Substitutions in an antibody Fv modelled against a histidine kinase

Target, a histidine kinase from Oscillospiraceae (possibly a single domain): MDTAIKDGDFQTNGSGLPVRISGAQELLQRVMFRLTVKKGSFFYDQQLGSRLYTLKGSYGNREALSETAMQMVREALKPMAEVTPLGVRAGMTGPDQLSLTVSLLADRKQMELEVLI

Starting Fv, with heavy (HC) and light (LC) chains each numbered sequentially: VH: EVQLQESGPSLVKPSQTLSLTCSVTGDSIILSSNSWIRKFPGNKLEYMGYIKSLGSTSYHPSLKSRISITRDTSKNQYYLQLNSVTTEDTATYYCARLTEEYWGQGTSVTVSS VL: DIVLTQSPATLSVTPGDSVSLSCRASQSVLNELHWYQQKSHESPRLLIKYATTSSSGIPSRFSGSGSGTDFTLSINSVETEDFGMYFCQQSLFRPYTFGGGTKLEIK

In silico complex, binder last:
């Protein structure tokens, strides 16, 4: 009922950045949640989440890793019709920690998110 | 079109805190990671760190004890604080969004008595 | 930290020459190597991303090649506006690092 106004959704489409910030931030938080929850670990919805955690320790061909990660991202975000995954880049933030940069399209704007595995 | 603009003091005394602002127009700072990069005299570039879409940060290990990158999403600005500066921190400081290929024009900072 | 070594430090050329700039990484960065141009009093400008892909609006005389540890930026038929500094940058390992640069100057 009072959802968008009380939760930081702003008054007008025409004002640009301030009006849209809370909506995009909420969207990115929901995406992050779906990418970080292990698929099958939530009792009431075993399709919720992603298989990205299975990539931990993968140090082989980064191009193949990015393609596999992209498939897992598409799978995890399939229920979010408002979001289109555009690509995934793999990197390293430590000896055993992968950094996945996920590019998304939503509301005609490109966004990106970094997921650590 | 996204534009980035640095602002802040051009002269800072040793042991003080350097504080810089990056003002961003054309797009929200929450849509991408936003970085601070500096160029020393002699043309050496250093990637100092960045603030991610959800507000967490990543810093160069050599700066981690004295750097802070923060933001104000309502002003569409992000900030650099560098504590306990020395003359070795004299550089041109840039804000940048490397994945979308945007750079500010840079701001020259001299650390001198 | 990944060290990127650029050579030569300075490259003097006549307009119309074709040249190659080298960047060598201390360990493999796969294809996560990018090339920037920086002219005096300007911000860096991305030329080549992911070793071989031209950035939007970059003249076709610029091209990149290589993978792993050895990378090359080629400029086919250098023009007078091409003089300045060229930097390579890797984005596979944190912290991200830049090479020391190559100065391209008129002979």
């Amino acid at each position: 009922m009072d959802t968008a106004i009380k939760d930081g959704d702003f008054q007008t489409n025409g004002s640009g950045l301030p009006v849209r910030i809370s909506g995009a931030q909420e969207l990115l938080q929901r995406v992050m949640f779906r990418l970080t929850v292990k698929k099958g670990s939530f009792f009431y919805d075993q399709q919720l989440g992603s298989r990205l955690y299975t990539l931990k320790g993968s140090y082989g061909n980064r191009e193949a890793l990015s393609e596999t990660a992209m498939q897992m991202v598409r799978e995890a975000l399939k229920p979010m019709a408002e979001v289109t995954p555009l690509g995934v880049r793999a990197g390293m933030t430590g000896p055993d920690q992968l950094s996945l940069t996920v590019s998304l399209l939503a509301d005609r704007k490109q966004m990106e998110l970094e997921v650590l595995i | 079109e996204v534009q980035l603009q640095e602002s802040g003091p051009s002269l800072v005394k040793p042991s003080q805190t350097l504080s810089l602002t990056c003002s961003v127009t054309g797009d929200s700072i929450i849509l991408s990671s936003n970085s601070w990069i500096r160029k020393f005299p002699g043309n050496k570039l250093e990637y100092m760190g960045y603030i991610k879409s959800l507000g967490s940060t990543s810093y160069h290990p050599s700066l981690k004890s004295r750097i802070s990158i923060t933001r104000d999403t309502s002003k569409n600005q992000y900030y650099l604080q560098l504590n306990s500066v020395t003359t070795e921190d004299t550089a041109t400081y840039y804000c940048a969004r490397l994945t979308e290929e945007y750079w500010g024009q840079g701001t020259s900072v001299t650390v001198s008595s | 930290d990944i060290v990127l070594t650029q050579s030569p430090a300075t490259l003097s050329v006549t307009p119309g020459d074709s040249v190659s700039l080298s960047c060598r990484a201390s360990q493999s960065v796969l294809n996560e190597l990018h090339w920037y141009q920086q002219k005096s009093h300007e911000s860096p400008r991305l030329l080549i991303k992911y070793a071989t892909t031209s950035s939007s609006g970059i003249p076709s005389r610029f091209s990149g090649s290589g993978s792993g540890t050895d990378f090359t930026l080629s400029i086919n038929s250098v023009e007078t506006e091409d003089f300045g500094m060229y930097f390579c940058q890797q984005s596979l390992f944190r912290p991200y690092t830049f090479g020391g640069g190559t100065k391209l100057e008129i002979k």

Nothing here was measured; all structures and binding effects were computed.

Step 1. The binder with HC L31Y was predicted to match the template (the best design so far). In CDR-H1, leucine had packed against target M111 and formed a backbone hydrogen bond with target E112. Tyrosine kept both and reached target K109, but HC T99 lost its hydrogen bond to E112, perhaps offsetting the gain. The substitution was not retained.

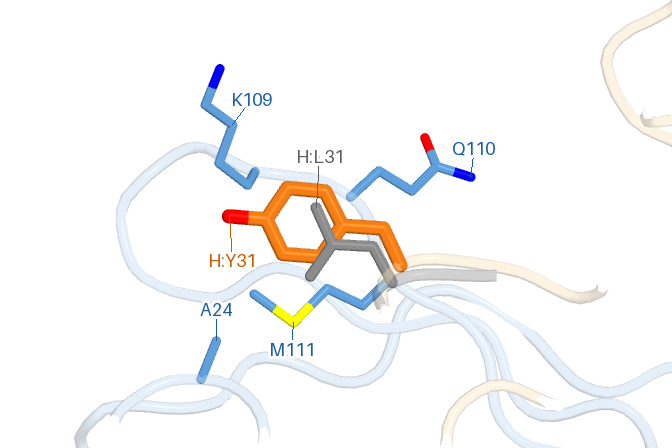
HC L31Y near target K109 and M111, with the old side chain gray, the new one orange and target residues blue. Here and below, any dashes link polar atoms that lie close in one sampled model; a bond that most other predictions lack is treated as absent in the text.

Step 2. In the model, HC S33T was a large loss for binding. Serine and threonine alike only grazed target E112 from CDR-H1, so the contacts did not explain the result. The template was unchanged.

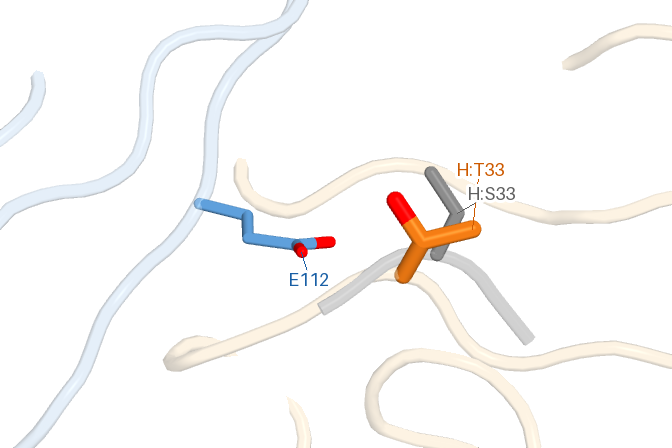
HC S33T beside target E112.

Step 3. HC S53D severely compromised predicted affinity and was discarded. The CDR-H2 serine had hydrogen-bonded to the backbone of target E112, whereas the variant could not be placed reliably. The site may have had little room beyond a hydroxyl, and nearby target E112 and E114 could also have repelled a carboxylate.

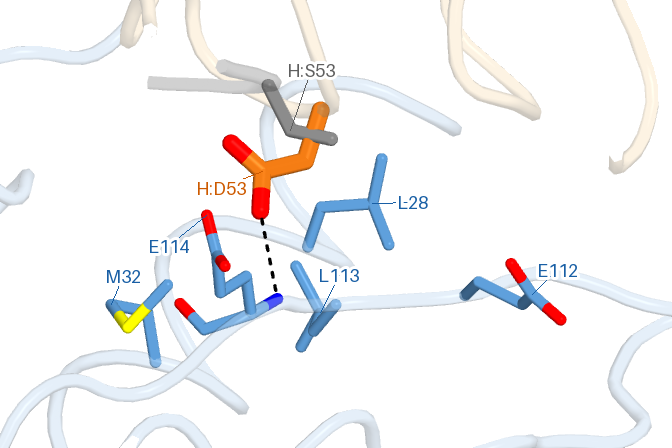
HC S53D with target E112, L113 and E114.

Step 4. The binder with HC S32T/L54I and LC E32Q was predicted to fall far short of the template, and its binding mode was uncertain. HC S32 had scarcely met target E112, HC L54 had packed against target L28, Q29, M32 and L113, and LC E32 had formed a salt bridge with target R89. Altered branching at the hydrophobic patch or loss of the charge could have mattered, but the effects were inseparable. None was kept.

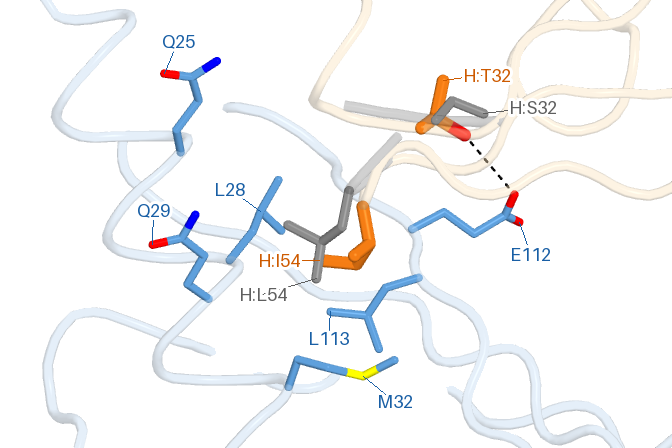
HC L54I and S32T with target L28, Q29, M32, E112 and L113.

Step 5. HC K52F/L54Y with LC E32H amounted to a large predicted loss for binding, again without a dependable structure. The set removed the charges that had paired HC K52 with target E114 and LC E32 with target R89, and put a bulkier ring at HC 54. Any of these might have been responsible, and the template stood.

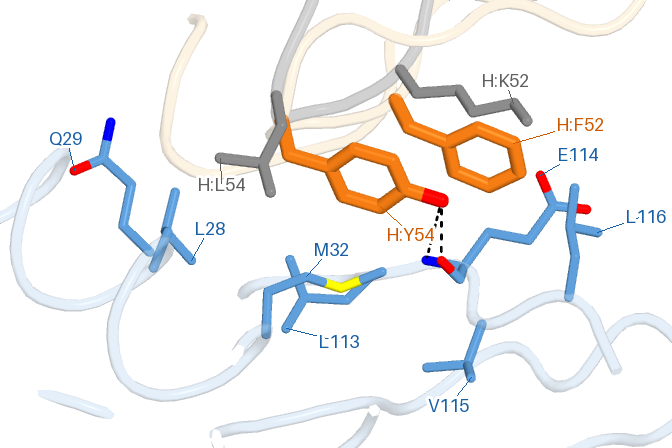
HC L54Y and K52F with target L28, M32, L113 and E114.

Step 6. HC L31Y/S32T with LC L30W boosted predicted affinity and became the template. HC Y31 again reached target K109, and HC T32 hydrogen-bonded to target E112, which serine had only brushed. In CDR-L1, W30 kept the leucine's contact with target R62 and added target A90. LC N31 gained a hydrogen bond and LC E32 a salt bridge to R62, and LC L92 met target G91. Meanwhile, HC T99 lost its hold on E112 and HC Y50 its packing on target E114. Since L31Y alone had been neutral, the gain presumably required one or both of the other substitutions.

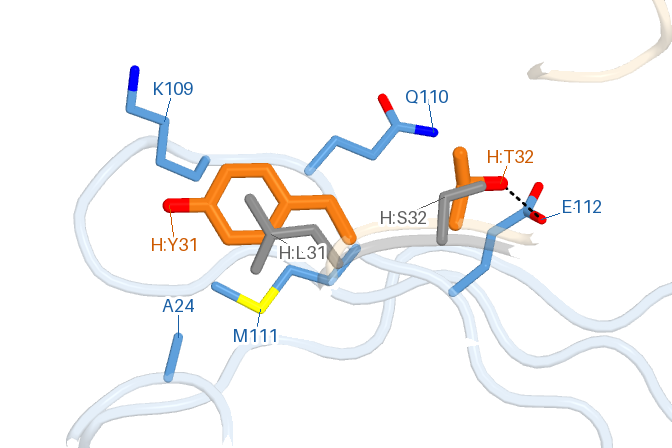
HC L31Y and S32T with target K109, M111 and E112.

Step 7. The binder with LC L92F was predicted to outbind the template and replaced it. In CDR-L3, leucine had packed on target G91 and M92, with a backbone hydrogen bond to M92. Phenylalanine preserved these contacts and extended to target R62 and A90, while HC I30 picked up target I21. A broad, flat ring probably covered the strand surface around the glycine better than leucine did.

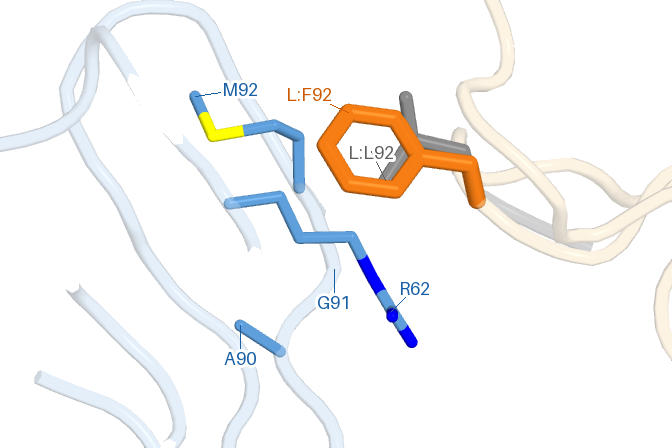
LC L92F against target R62, A90, G91 and M92.

Step 8. By the calculation, HC S53N was a major loss for binding and was dropped. Asparagine kept the hydrogen bond to the target E112 backbone and added packing on target L113. However, HC L54 lost L113 and HC T32 lost its bond to E112. Together with step 3, this suggested that even a neutral residue larger than serine displaced its neighbours.

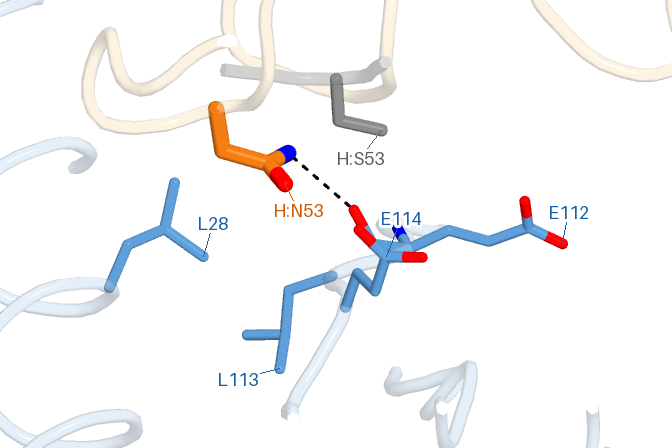
HC S53N with target L28, E112, L113 and E114.

Step 9. LC W30Q/N31W/R94N sharply compromised modelled affinity and was not adopted. The packing of W30 and the hydrogen bond of N31 on target R62 both dwindled to marginal contact. In CDR-L3, N94 retained the backbone bond to target M92 and packing on target T93, but lacked the arginine's hydrogen bond to target S99 and salt bridge with target E114. The cost could not be divided among the three.

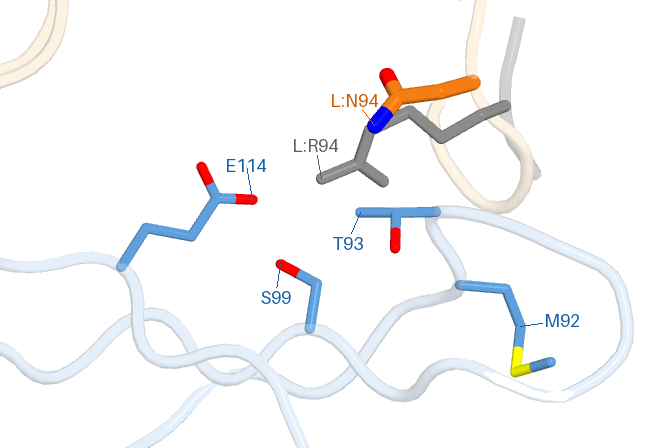
LC R94N with target M92, T93, S99 and E114.

Step 10. The binder with LC F92Y was expected to bind about as well as the template. Tyrosine reproduced the phenylalanine's contacts with target R62, A90, G91 and M92, and LC W30 additionally met target N61. The hydroxyl apparently added little to what the ring supplied, and F92 stayed.

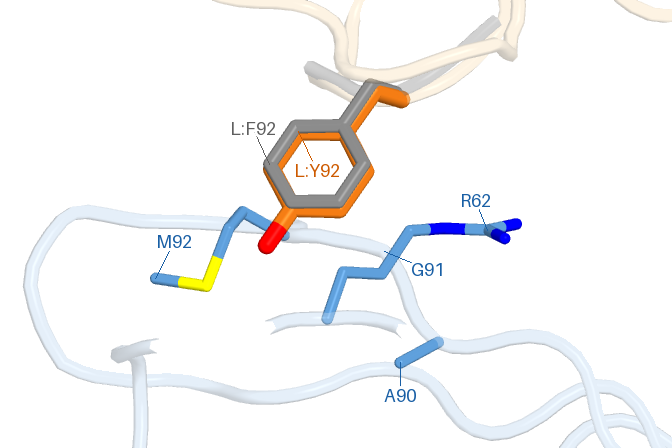
LC F92Y against target R62, A90, G91 and M92.

Step 11. HC Y31R/S53R with LC R94Y was computed to be a heavy loss for binding, and no trustworthy complex emerged. One arginine replaced the ring that had lain against target K109 and M111, risking repulsion from the lysine. Another occupied the seemingly cramped HC 53 site, while LC 94 lost the charge that had paired with target E114. No single cause was isolated, and the set was rejected.

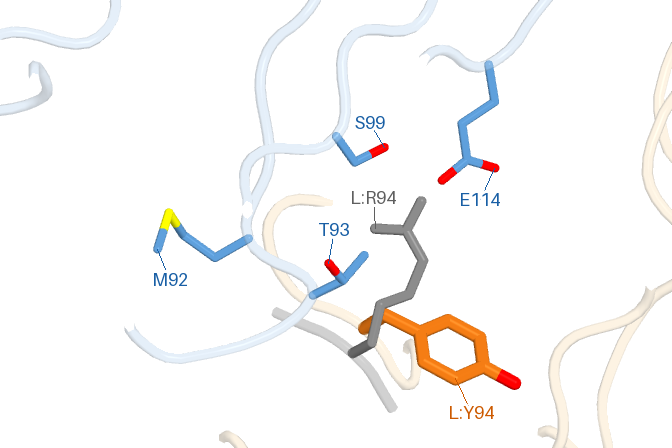
LC R94Y with target M92, T93, S99 and E114, the variant superimposed on the template's pose.

Step 12. LC F92W left predicted affinity essentially intact. The indole contacted the same target residues, R62, A90, G91 and M92, and kept the backbone hydrogen bond. The site thus seemed to accept any of three aromatic rings without rewarding extra size. F92 remained in the template.

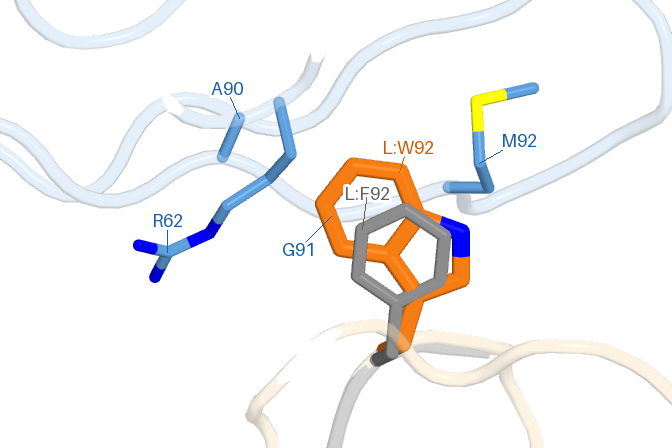
LC F92W against target R62, A90, G91 and M92.

Step 13. The binder with LC N31Y/F92Y/R94H was predicted to underperform the template and was set aside. LC Y31 gave up the asparagine's hydrogen bond to target R62 and only skimmed target E63, although LC Y92 formed its own bond to R62. LC H94 lost the links to target S99 and E114, and HC I30 left target I21. As F92Y alone had been neutral, positions 31 and 94 were the likelier causes.

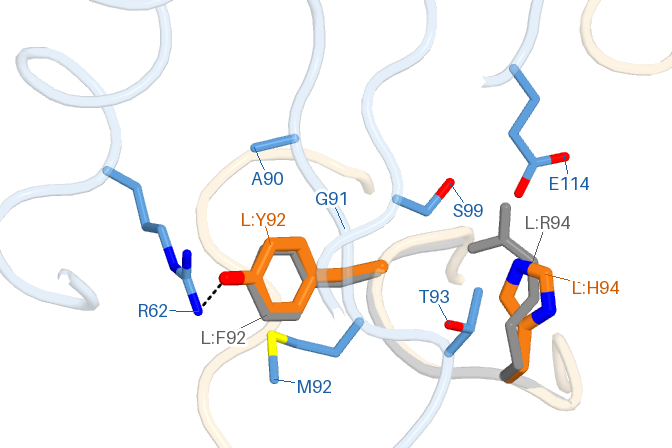
LC F92Y and R94H with target R62, G91, M92, S99 and E114.

Step 14. On its own, LC R94L was a modelled loss for binding, so arginine was kept. Like asparagine and histidine, leucine retained the backbone bond to target M92 and packing on target T93 but lost the bonds to target S99 and E114. This single substitution implicated the long, charged side chain, whose loss may also have contributed in steps 9, 11 and 13.

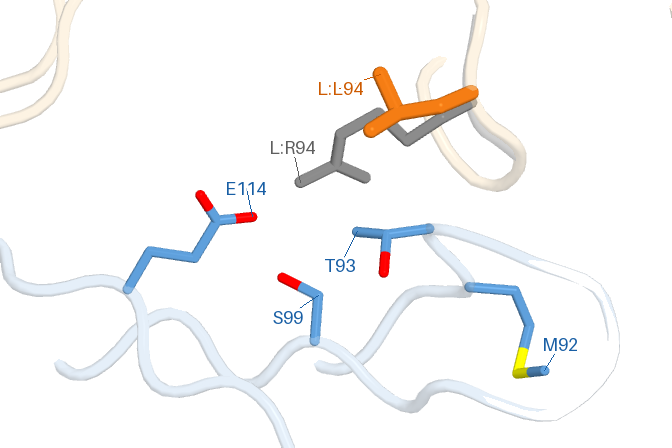
LC R94L with target M92, T93, S99 and E114.

Step 15. LC E32D raised predicted affinity and was carried forward. Aspartate kept the salt bridges from CDR-L1 to target R62 and R89 while giving up the glutamate's packing on R62. LC N31 gained a hydrogen bond to R89 and LC W30 met target N61, though HC I30 lost target I21. The shorter acid may have let the loop settle closer to the two arginines, with less flexibility to lose on binding.

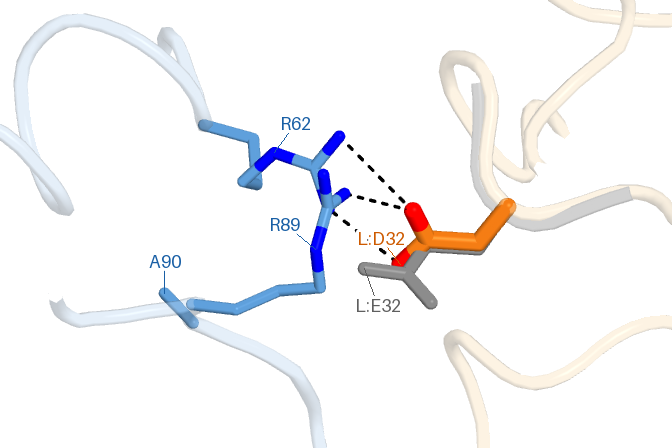
LC E32D with target R62, R89 and A90.

Step 16. The binder with HC L54G was predicted to bind more weakly than the template and was not retained. Leucine had filled the patch formed by target L28, Q29, M32 and L113, whereas glycine made only a glancing contact with target D9. A salt bridge appeared between HC D27 and target K109, but apparently did not make up for the lost nonpolar packing.

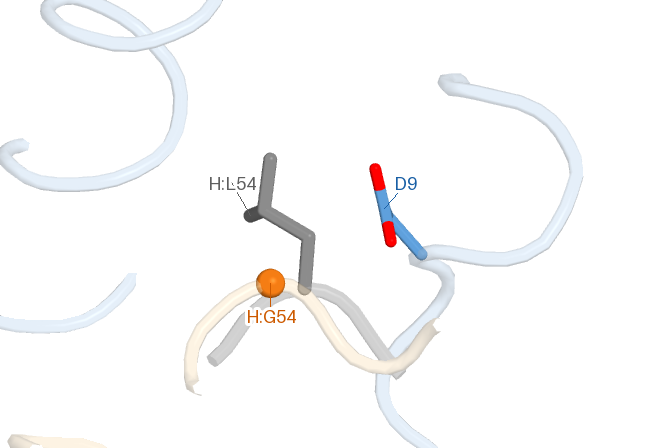
HC L54G near target D9, the template superimposed on the variant's pose.

The best design was that of step 15, carrying HC L31Y/S32T and LC L30W/E32D/L92F. It had a confidently modelled interface and was predicted to bind far better than the starting Fv.

Final sequence: VH: EVQLQESGPSLVKPSQTLSLTCSVTGDSIIYTSNSWIRKFPGNKLEYMGYIKSLGSTSYHPSLKSRISITRDTSKNQYYLQLNSVTTEDTATYYCARLTEEYWGQGTSVTVSS VL: DIVLTQSPATLSVTPGDSVSLSCRASQSVWNDLHWYQQKSHESPRLLIKYATTSSSGIPSRFSGSGSGTDFTLSINSVETEDFGMYFCQQSFFRPYTFGGGTKLEIK

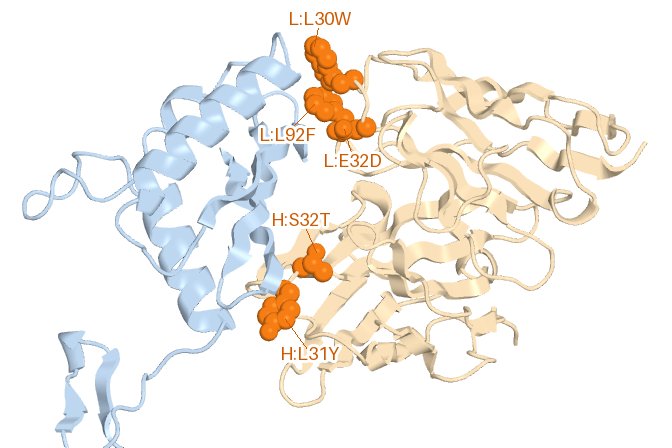
The final complex, with the target pale blue, the binder pale orange and side chains that differ from the start as orange spheres.

The predictions favored a binder that gripped two target strands through backbone hydrogen bonds, from HC 31 and HC S53 to target E112 and from LC 92 and 94 to target M92. Around these, they favored complementary charge: a short acid at LC 32 for target R62 and R89, supported by LC N31, and LC R94 and HC K52 for target E114. An aromatic ring was preferred at LC 92, over target A90 to M92, and leucine at HC 54, against the helix bearing target L28 and M32. HC Y31, HC T32 and LC W30 were supported only as a group. The changes to avoid, by the same predictions, were enlarging HC S33 or S53, stripping the side chain from HC 54 and replacing LC R94. Every set that removed the acid at LC 32 or the lysine at HC 52 also fared badly, although neither change was tested alone.